Researcher: The target is a JAB domain-containing protein from Sphingomonadales, with this sequence: MILRLSSNDWQQLLDWAESAGDAECCGLLRGVKGRVASVTLTENVAPDPRRNFEVNPAALIAVHKDARAGGLPLLGYFHSHPNGLAEPSASDVALAAPDACFWLIIAERTITAWQPAVINGRVAGFTPITLTVEG

The starting design is a 66-residue minibinder: SEVRRQIARQLRGFLRVMVALFRRIFRLKAAGRPENEAEIEKLRRNVPDETRDFISDVKAIIRANQ

Computed backbone of the complex, before any changes:
């Protein structure tokens, strides 16, 4: 499985993560067929944004409405890890839905890609995905 | 069938929105802060609107594939 990301979007994600400092930045990925066509920064509404992320539901509703009108569908999520570990946390596993969305994790100027691993209808972890930066 | 796949896709999107809405509402209620009541009400107003739109989308899929 390969997820494709433009060089411009790759740099934008790194810049947003840097700007968030000690807090997790987060947002939405839109696109089709394993290609990220749009990245959207969202407010992190988690009670403790230094350790967790929660996408503002208004942003998710907006993407859903836009997709109904013929726009780009949701492809997944991104968030940063200020602790420097570019891999899913236990909190990420607990949060993930078994919906095949891609997850980008940003840490230490590195971006890794993942997809929920579902066992018996529940997310048990994440499977690493090859991320290809194009452009 | 293609109709079934289209409906399933719409259902997944709708449920994703509902889970996010109710998760946020429940977290705000659990915090117990009076200043959160306006945000809770704003979030709640999305529920009937999104439900109506989902039903409309399903009906449109059925009509388009008759």
């Amino acid at each position: 499985m390969i997820l494709r990301l433009s060089s411009n979007d790759w740099q934008q994600l790194l810049d947003w993560a840097e700007s968030a400092g000690d807090a997790e930045c987060c947002g939405l990925l839109r696109g089709v067929k394993g290609r990220v066509a749009s990245v959207t920064l969202t407010e992190n509404v988690a009670p403790d944004p230094r350790r967790n992320f929660e996408v503002n539901p208004a942003a998710l509703i907006a993407v859903h409405k836009d997709a109904r009108a013929g726009g780009l569908p949701l492809l997944g999520y991104f968030h940063s890890h200020p602790n420097g570990l570019a891999e899913p946390s236990a909190s990420d596993v607990a949060l993930a839905a078994p919906d095949a969305c891609f997850w980008l994790i940003i840490a230490e100027r590195t971006i890794t890609a993942w997809q929920p691993a579902v066992i018996n209808g529940r997310v048990a972890g994440f499977t690493p995905i090859t991320l290809t930066v194009e452009g | 069938s293609e109709v079934r796949r289209q409906i399933a896709r719409q259902l997944r999107g709708f449920l994703r929105v509902m889970v996010a809405l109710f998760r946020r509402i429940f977290r705000l209620k659990a915090a117990g802060r009076p200043e959160n009541e306006a945000e809770i009400e704003k979030l709640r107003r999305n529920v009937p609107d999104e439900t109506r739109d989902f039903i409309s989308d399903v009906k449109a899929i059925i009509r388009a594939n008759q």

What site does it cover?

Modeller: Binder helix 1 lies across the target's Pro57, Ile61 and His64, with arginines reaching the target's acidic Glu54 and Asp99. Helix 2 presents acidic side chains to the target's Lys65 and Arg68. All structures and binding outcomes here are computed predictions, not measurements.

Researcher: Gln10→Arg in the binder: keep or toss?

Modeller: Either; predicted binding is about the same, so Gln10 stays. This helix 1 glutamine grazes the target's His64 and Arg68. Arginine rests against Arg68, but the like charges may offset that added contact.

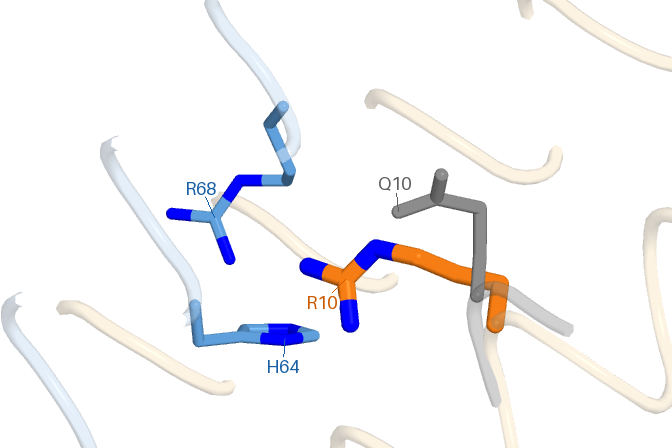
Gln10→Arg beside target His64 and Arg68, with the old side chain gray, the new one orange and target residues blue. Throughout, dashed lines are the polar contacts of just the one model drawn; the text follows the consensus of the predictions, so the two can differ.

Researcher: Up, down or flat: how does Arg16→Asn + Val19→Arg affect binding?

Modeller: Up, by prediction, and this mutant becomes the current lead. On helix 1, Arg16 gives up packing on target Leu74 and a salt bridge to target Asp99, leaving Asn16 with only light contacts. Arg19 reaches target Ala97, where valine had no lasting partner, and binder Glu50 now meets target Ile61. Neither change can take the credit alone.

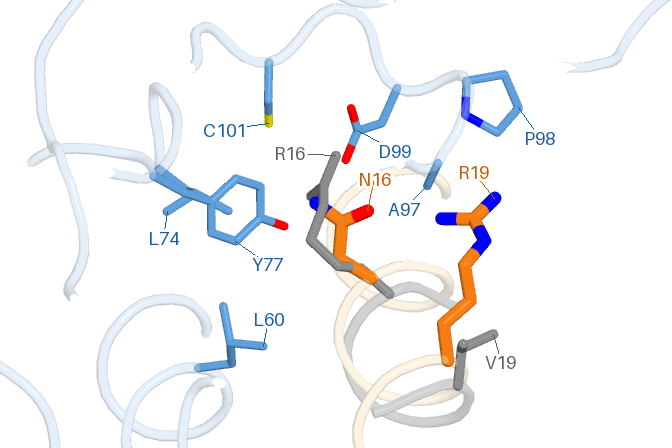
Arg16→Asn + Val19→Arg near target Leu74, Tyr77, Ala97 and Asp99.

Researcher: Is Asn16→His a gain, a loss or neutral?

Modeller: A predicted loss, so Asn16 stays. Histidine sits more closely against the target's Leu74 and Asp99 and hydrogen-bonds to the latter, while binder Arg19 bonds to the backbone of target Leu95. These added contacts do not explain the decline.

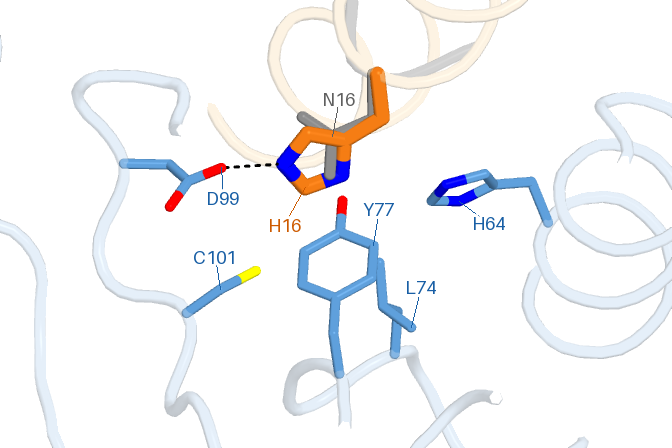
Asn16→His among target His64, Leu74, Tyr77 and Asp99.

Researcher: If the current lead acquires Arg52→Glu, which way would binding move?

Modeller: Probably nowhere; the prediction is flat, and Arg52 remains. Neither side chain at this helix 2 position has steady contact with the target, which may be why reversing the charge is tolerated.

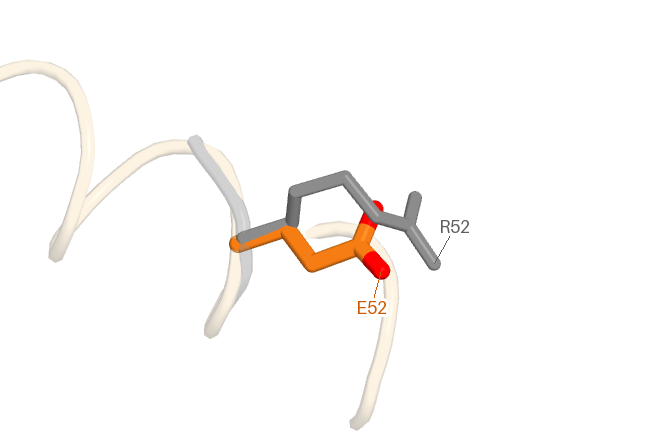
Arg52→Glu, with no target residue near enough to draw.

Researcher: Better, worse or a tie for Leu21→Met?

Modeller: Worse, as modelled, so leucine stays. From helix 1 it touches both Pro57 and Ile61 of the target, whereas methionine keeps only Ile61. The branched side chain seems to fit this nonpolar patch better.

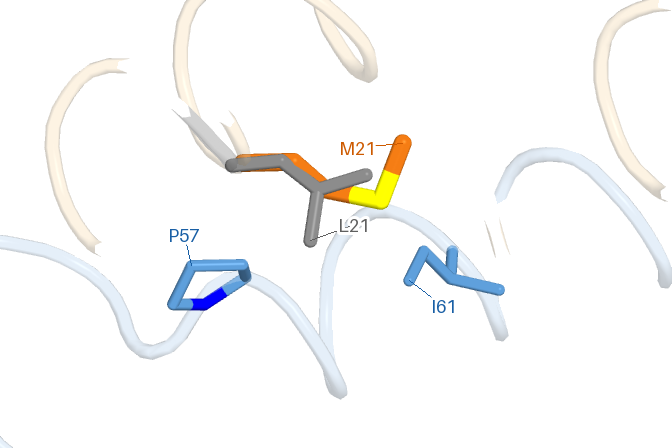
Leu21→Met against target Pro57 and Ile61.

Researcher: Keep or toss Gly13→Ser + Val17→Glu?

Modeller: Toss; predicted binding is far worse. Position 13 on helix 1 only brushes target His64 either way. Glu17 retains valine's contacts with target Ile61 and His64 but loses Leu60, and binder Arg27 stops packing against target Glu54. Placing a charge against nonpolar residues is a likely cost, though the pair does not isolate it.

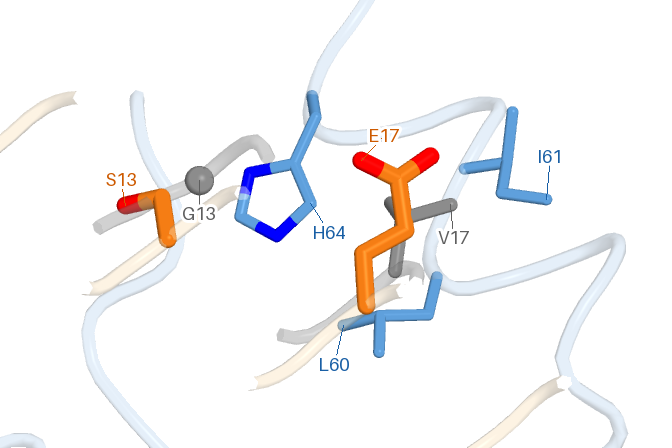
Gly13→Ser + Val17→Glu by target Leu60, Ile61 and His64.

Researcher: Does Gly13→Glu + Asn16→Arg send binding up or down, or leave it flat?

Modeller: Flat, in the prediction, and neither is carried forward. Glu13 meets target His64 more fully than glycine does, and Arg16 regains target Leu74 and the Asp99 salt bridge. Binder Arg23 loses its hydrogen bond to the backbone of target Leu95, so gains and losses may cancel.

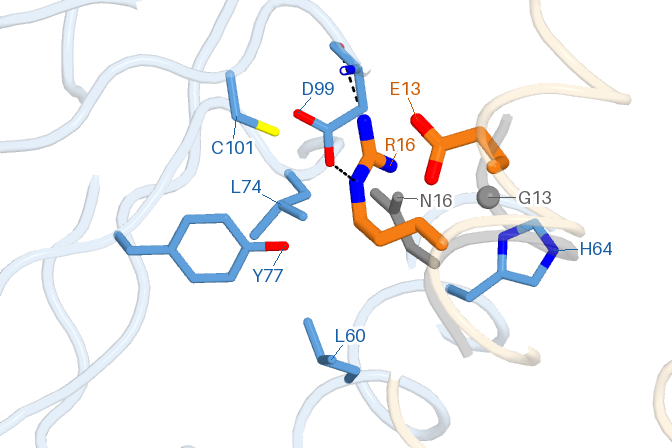
Gly13→Glu + Asn16→Arg near target His64, Leu74 and Asp99.

Researcher: Gain, loss or neutral for Arg27→Asn?

Modeller: A computed gain, making this the current lead. The helix 1 residue still touches target Pro47, but trades its salt bridge with target Glu54 for a hydrogen bond. Binder Arg23 now packs against Glu54 and binder Arg24 gains a backbone hydrogen bond with it, although binder Val17 loses target His64. The shorter side chain may give its neighbours room to engage Glu54.

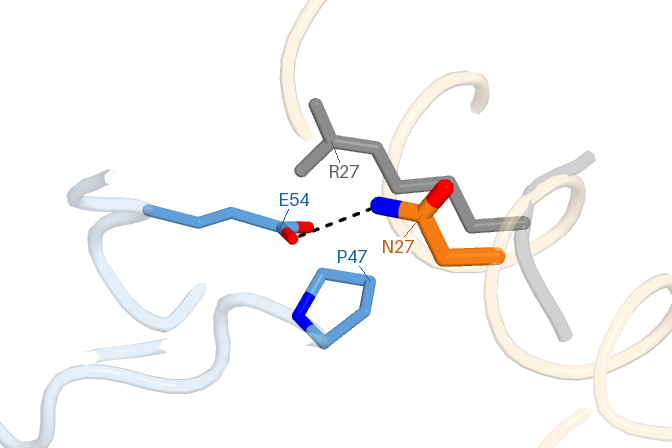
Arg27→Asn beside target Pro47 and Glu54.

Researcher: Where would Ala20→Ser take binding?

Modeller: It is expected to stay level, so Ala20 remains. Both residues sit against target Pro57 from helix 1, suggesting that a small side chain suffices, with or without a hydroxyl.

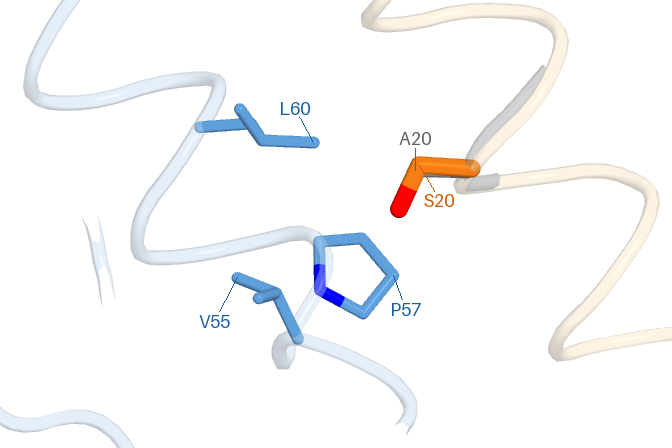
Ala20→Ser near target Val55, Pro57 and Leu60.

Researcher: Would you tag Asp53→Glu as better, worse or a tie?

Modeller: A predicted tie, and Asp53 stays. Either acid on helix 2 forms a salt bridge with target Arg68, so the extra length appears to add little.

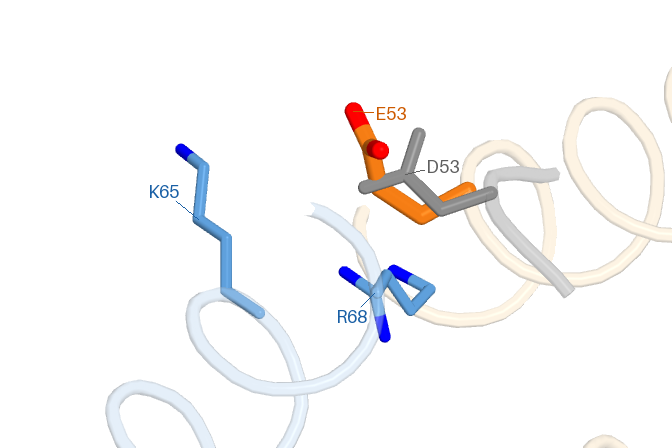
Asp53→Glu by target Lys65 and Arg68.

Researcher: Val17→Ile: keep or toss?

Modeller: Either; modelled binding hardly moves, and valine remains. Both touch target Ile61, while isoleucine exchanges target Leu60 for His64. The patch seems to accept either branched, nonpolar residue.

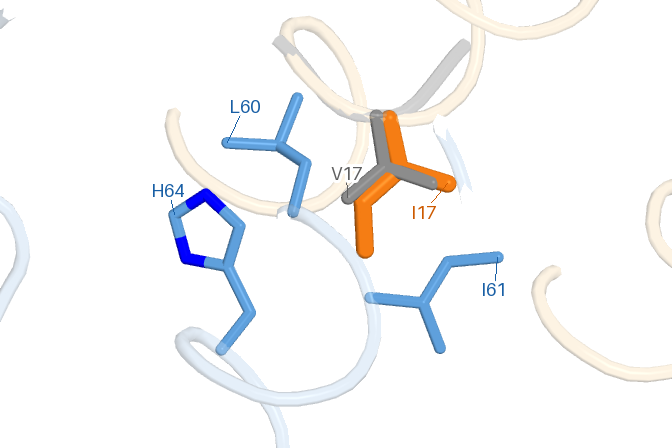
Val17→Ile against target Leu60, Ile61 and His64.

Researcher: Up, down or flat for Arg4→Leu?

Modeller: Flat, as computed, so it is not adopted. Neither residue at this early position in helix 1 has a steady partner on the target.

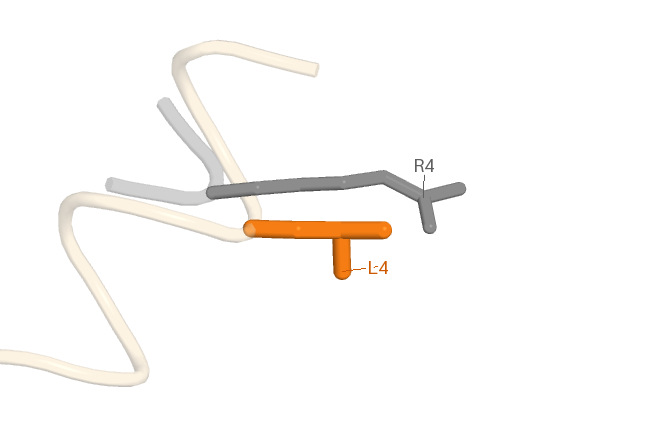
Arg4→Leu, with no target residue within drawing range.

Researcher: How would you label Arg12→Leu: gain, loss or neutral?

Modeller: Neutral for predicted binding, and Arg12 stays. This helix 1 arginine leans on target Asp99, which leucine only skims, so that contact appears dispensable.

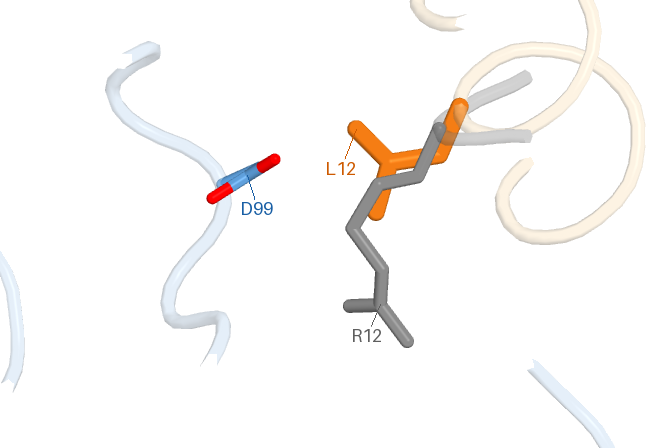
Arg12→Leu next to target Asp99.

Researcher: Suppose the current lead now acquires Gln10→Arg. Which way would binding go?

Modeller: Upward, by prediction, and this mutant takes the lead. Arginine again replaces light contacts with packing against target Arg68, despite the like charge. This time binder Asn16 hydrogen-bonds to target His64 instead of Asp99, and both it and binder Val17 pack against His64. Binder Arg12 loses target Asp99, and binder Asp53 its bridge to Arg68. The same change is neutral in the starting design, so its value apparently depends on the intervening changes.

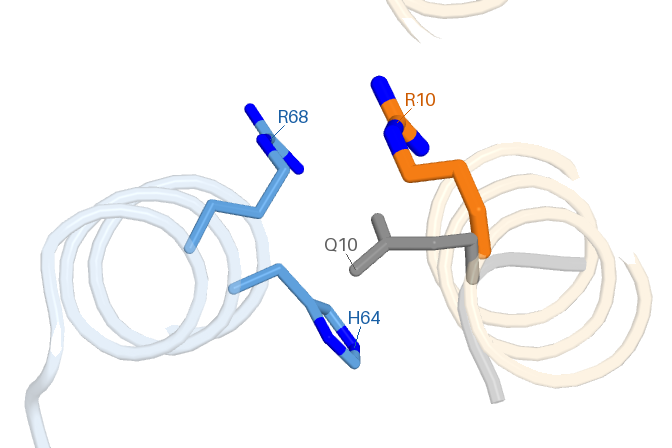
Gln10→Arg alongside target His64 and Arg68.

Researcher: Is Ala20→Arg + Arg24→Met better, worse or a tie?

Modeller: Far worse in the prediction, so both are dropped. Arg20 keeps target Pro57 and adds Tyr77 and a Glu54 salt bridge. Met24, also on helix 1, still touches target Val45 and Pro57 but loses the backbone hydrogen bonds involving Val45 and Glu54. Binder Asn16 loses target His64 too. Crowding at 20, lost bonds at 24, or both could be responsible.

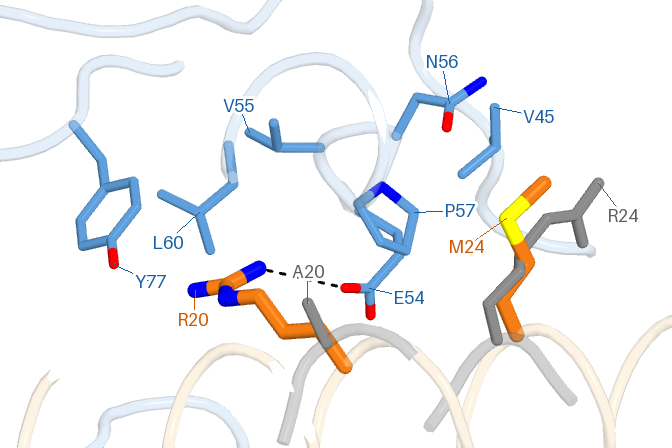
Ala20→Arg + Arg24→Met among target Val45, Glu54, Pro57 and Tyr77.

Researcher: Keep or toss Glu50→Ser?

Modeller: Toss; computed binding worsens. Glutamate reaches from helix 2 to target Ile61, while serine makes no lasting contact, so length may matter. Binder Arg10 and Asn16 also lose packing against target Arg68 and His64 respectively, and new contacts elsewhere seem not to compensate.

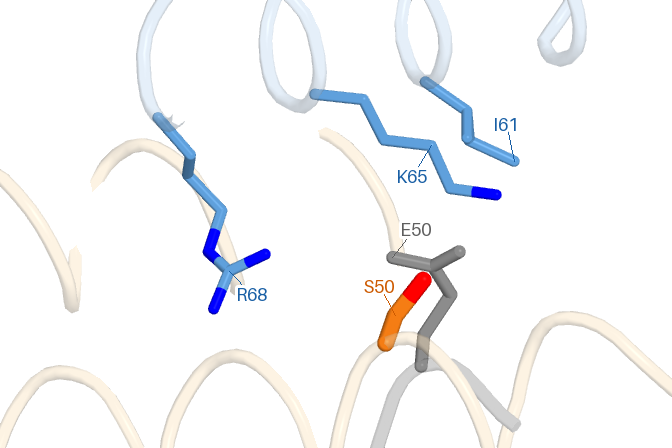
Glu50→Ser near target Ile61, Lys65 and Arg68.

Researcher: Up, down or flat with Val17→Ile + Arg23→Phe?

Modeller: Down, as predicted, so the current lead stands. Ile17 keeps valine's contacts with target Ile61 and His64. On helix 1, Phe23 still touches target Glu54 and Leu95, but its ring cannot donate arginine's hydrogen bond to the Leu95 backbone. That is the likelier cause, since Val17→Ile alone is neutral in an earlier lead.

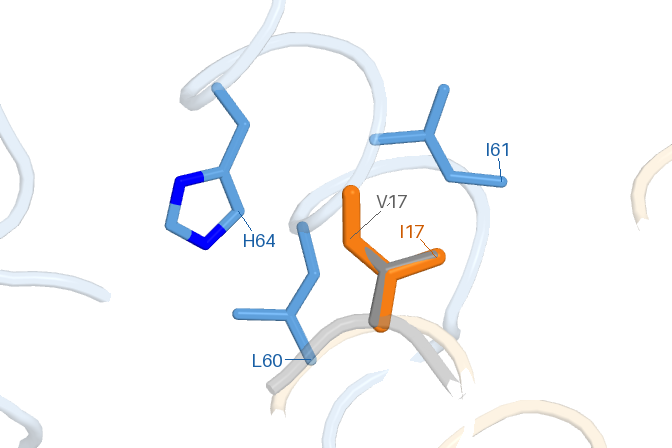
Val17→Ile beside target Leu60, Ile61 and His64.

Researcher: Which design is best overall?

Modeller: The one carrying Gln10→Arg + Arg16→Asn + Val19→Arg + Arg27→Asn. Its interface is confidently modelled, and its predicted binding is far better than the starting design's: SEVRRQIARRLRGFLNVMRALFRRIFNLKAAGRPENEAEIEKLRRNVPDETRDFISDVKAIIRANQ

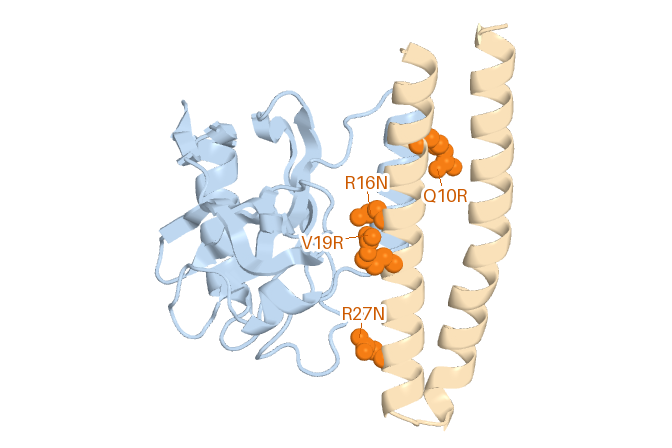
The final complex, with the target pale blue, the binder pale orange and side chains that differ from the start as orange spheres.

Researcher: What does this target want from a binder?

Modeller: The predictions favor a nonpolar centre over the target's Pro57, Ile61 and His64: valine or isoleucine at binder position 17, a small residue at 20 and leucine at 21. From helix 2, Asn46 and the long Glu50 also cover target Ile61, while Asp57 pairs with target Arg68.

Around that centre, they favor asparagines at 16 and 27, hydrogen-bonding to target His64 and Tyr77, and to target Glu54, respectively. Arginines at 23 and 24 bond to the target backbone at Leu95 and Val45, and those at 10 and 19 rest against target Arg68 and Ala97.

They disfavor histidine at 16, methionine at 21 and serine at 50. With less certainty, because the changes come in pairs, they argue against a charge at 17, bulk at 20 and nonpolar replacements for the arginines at 23 and 24.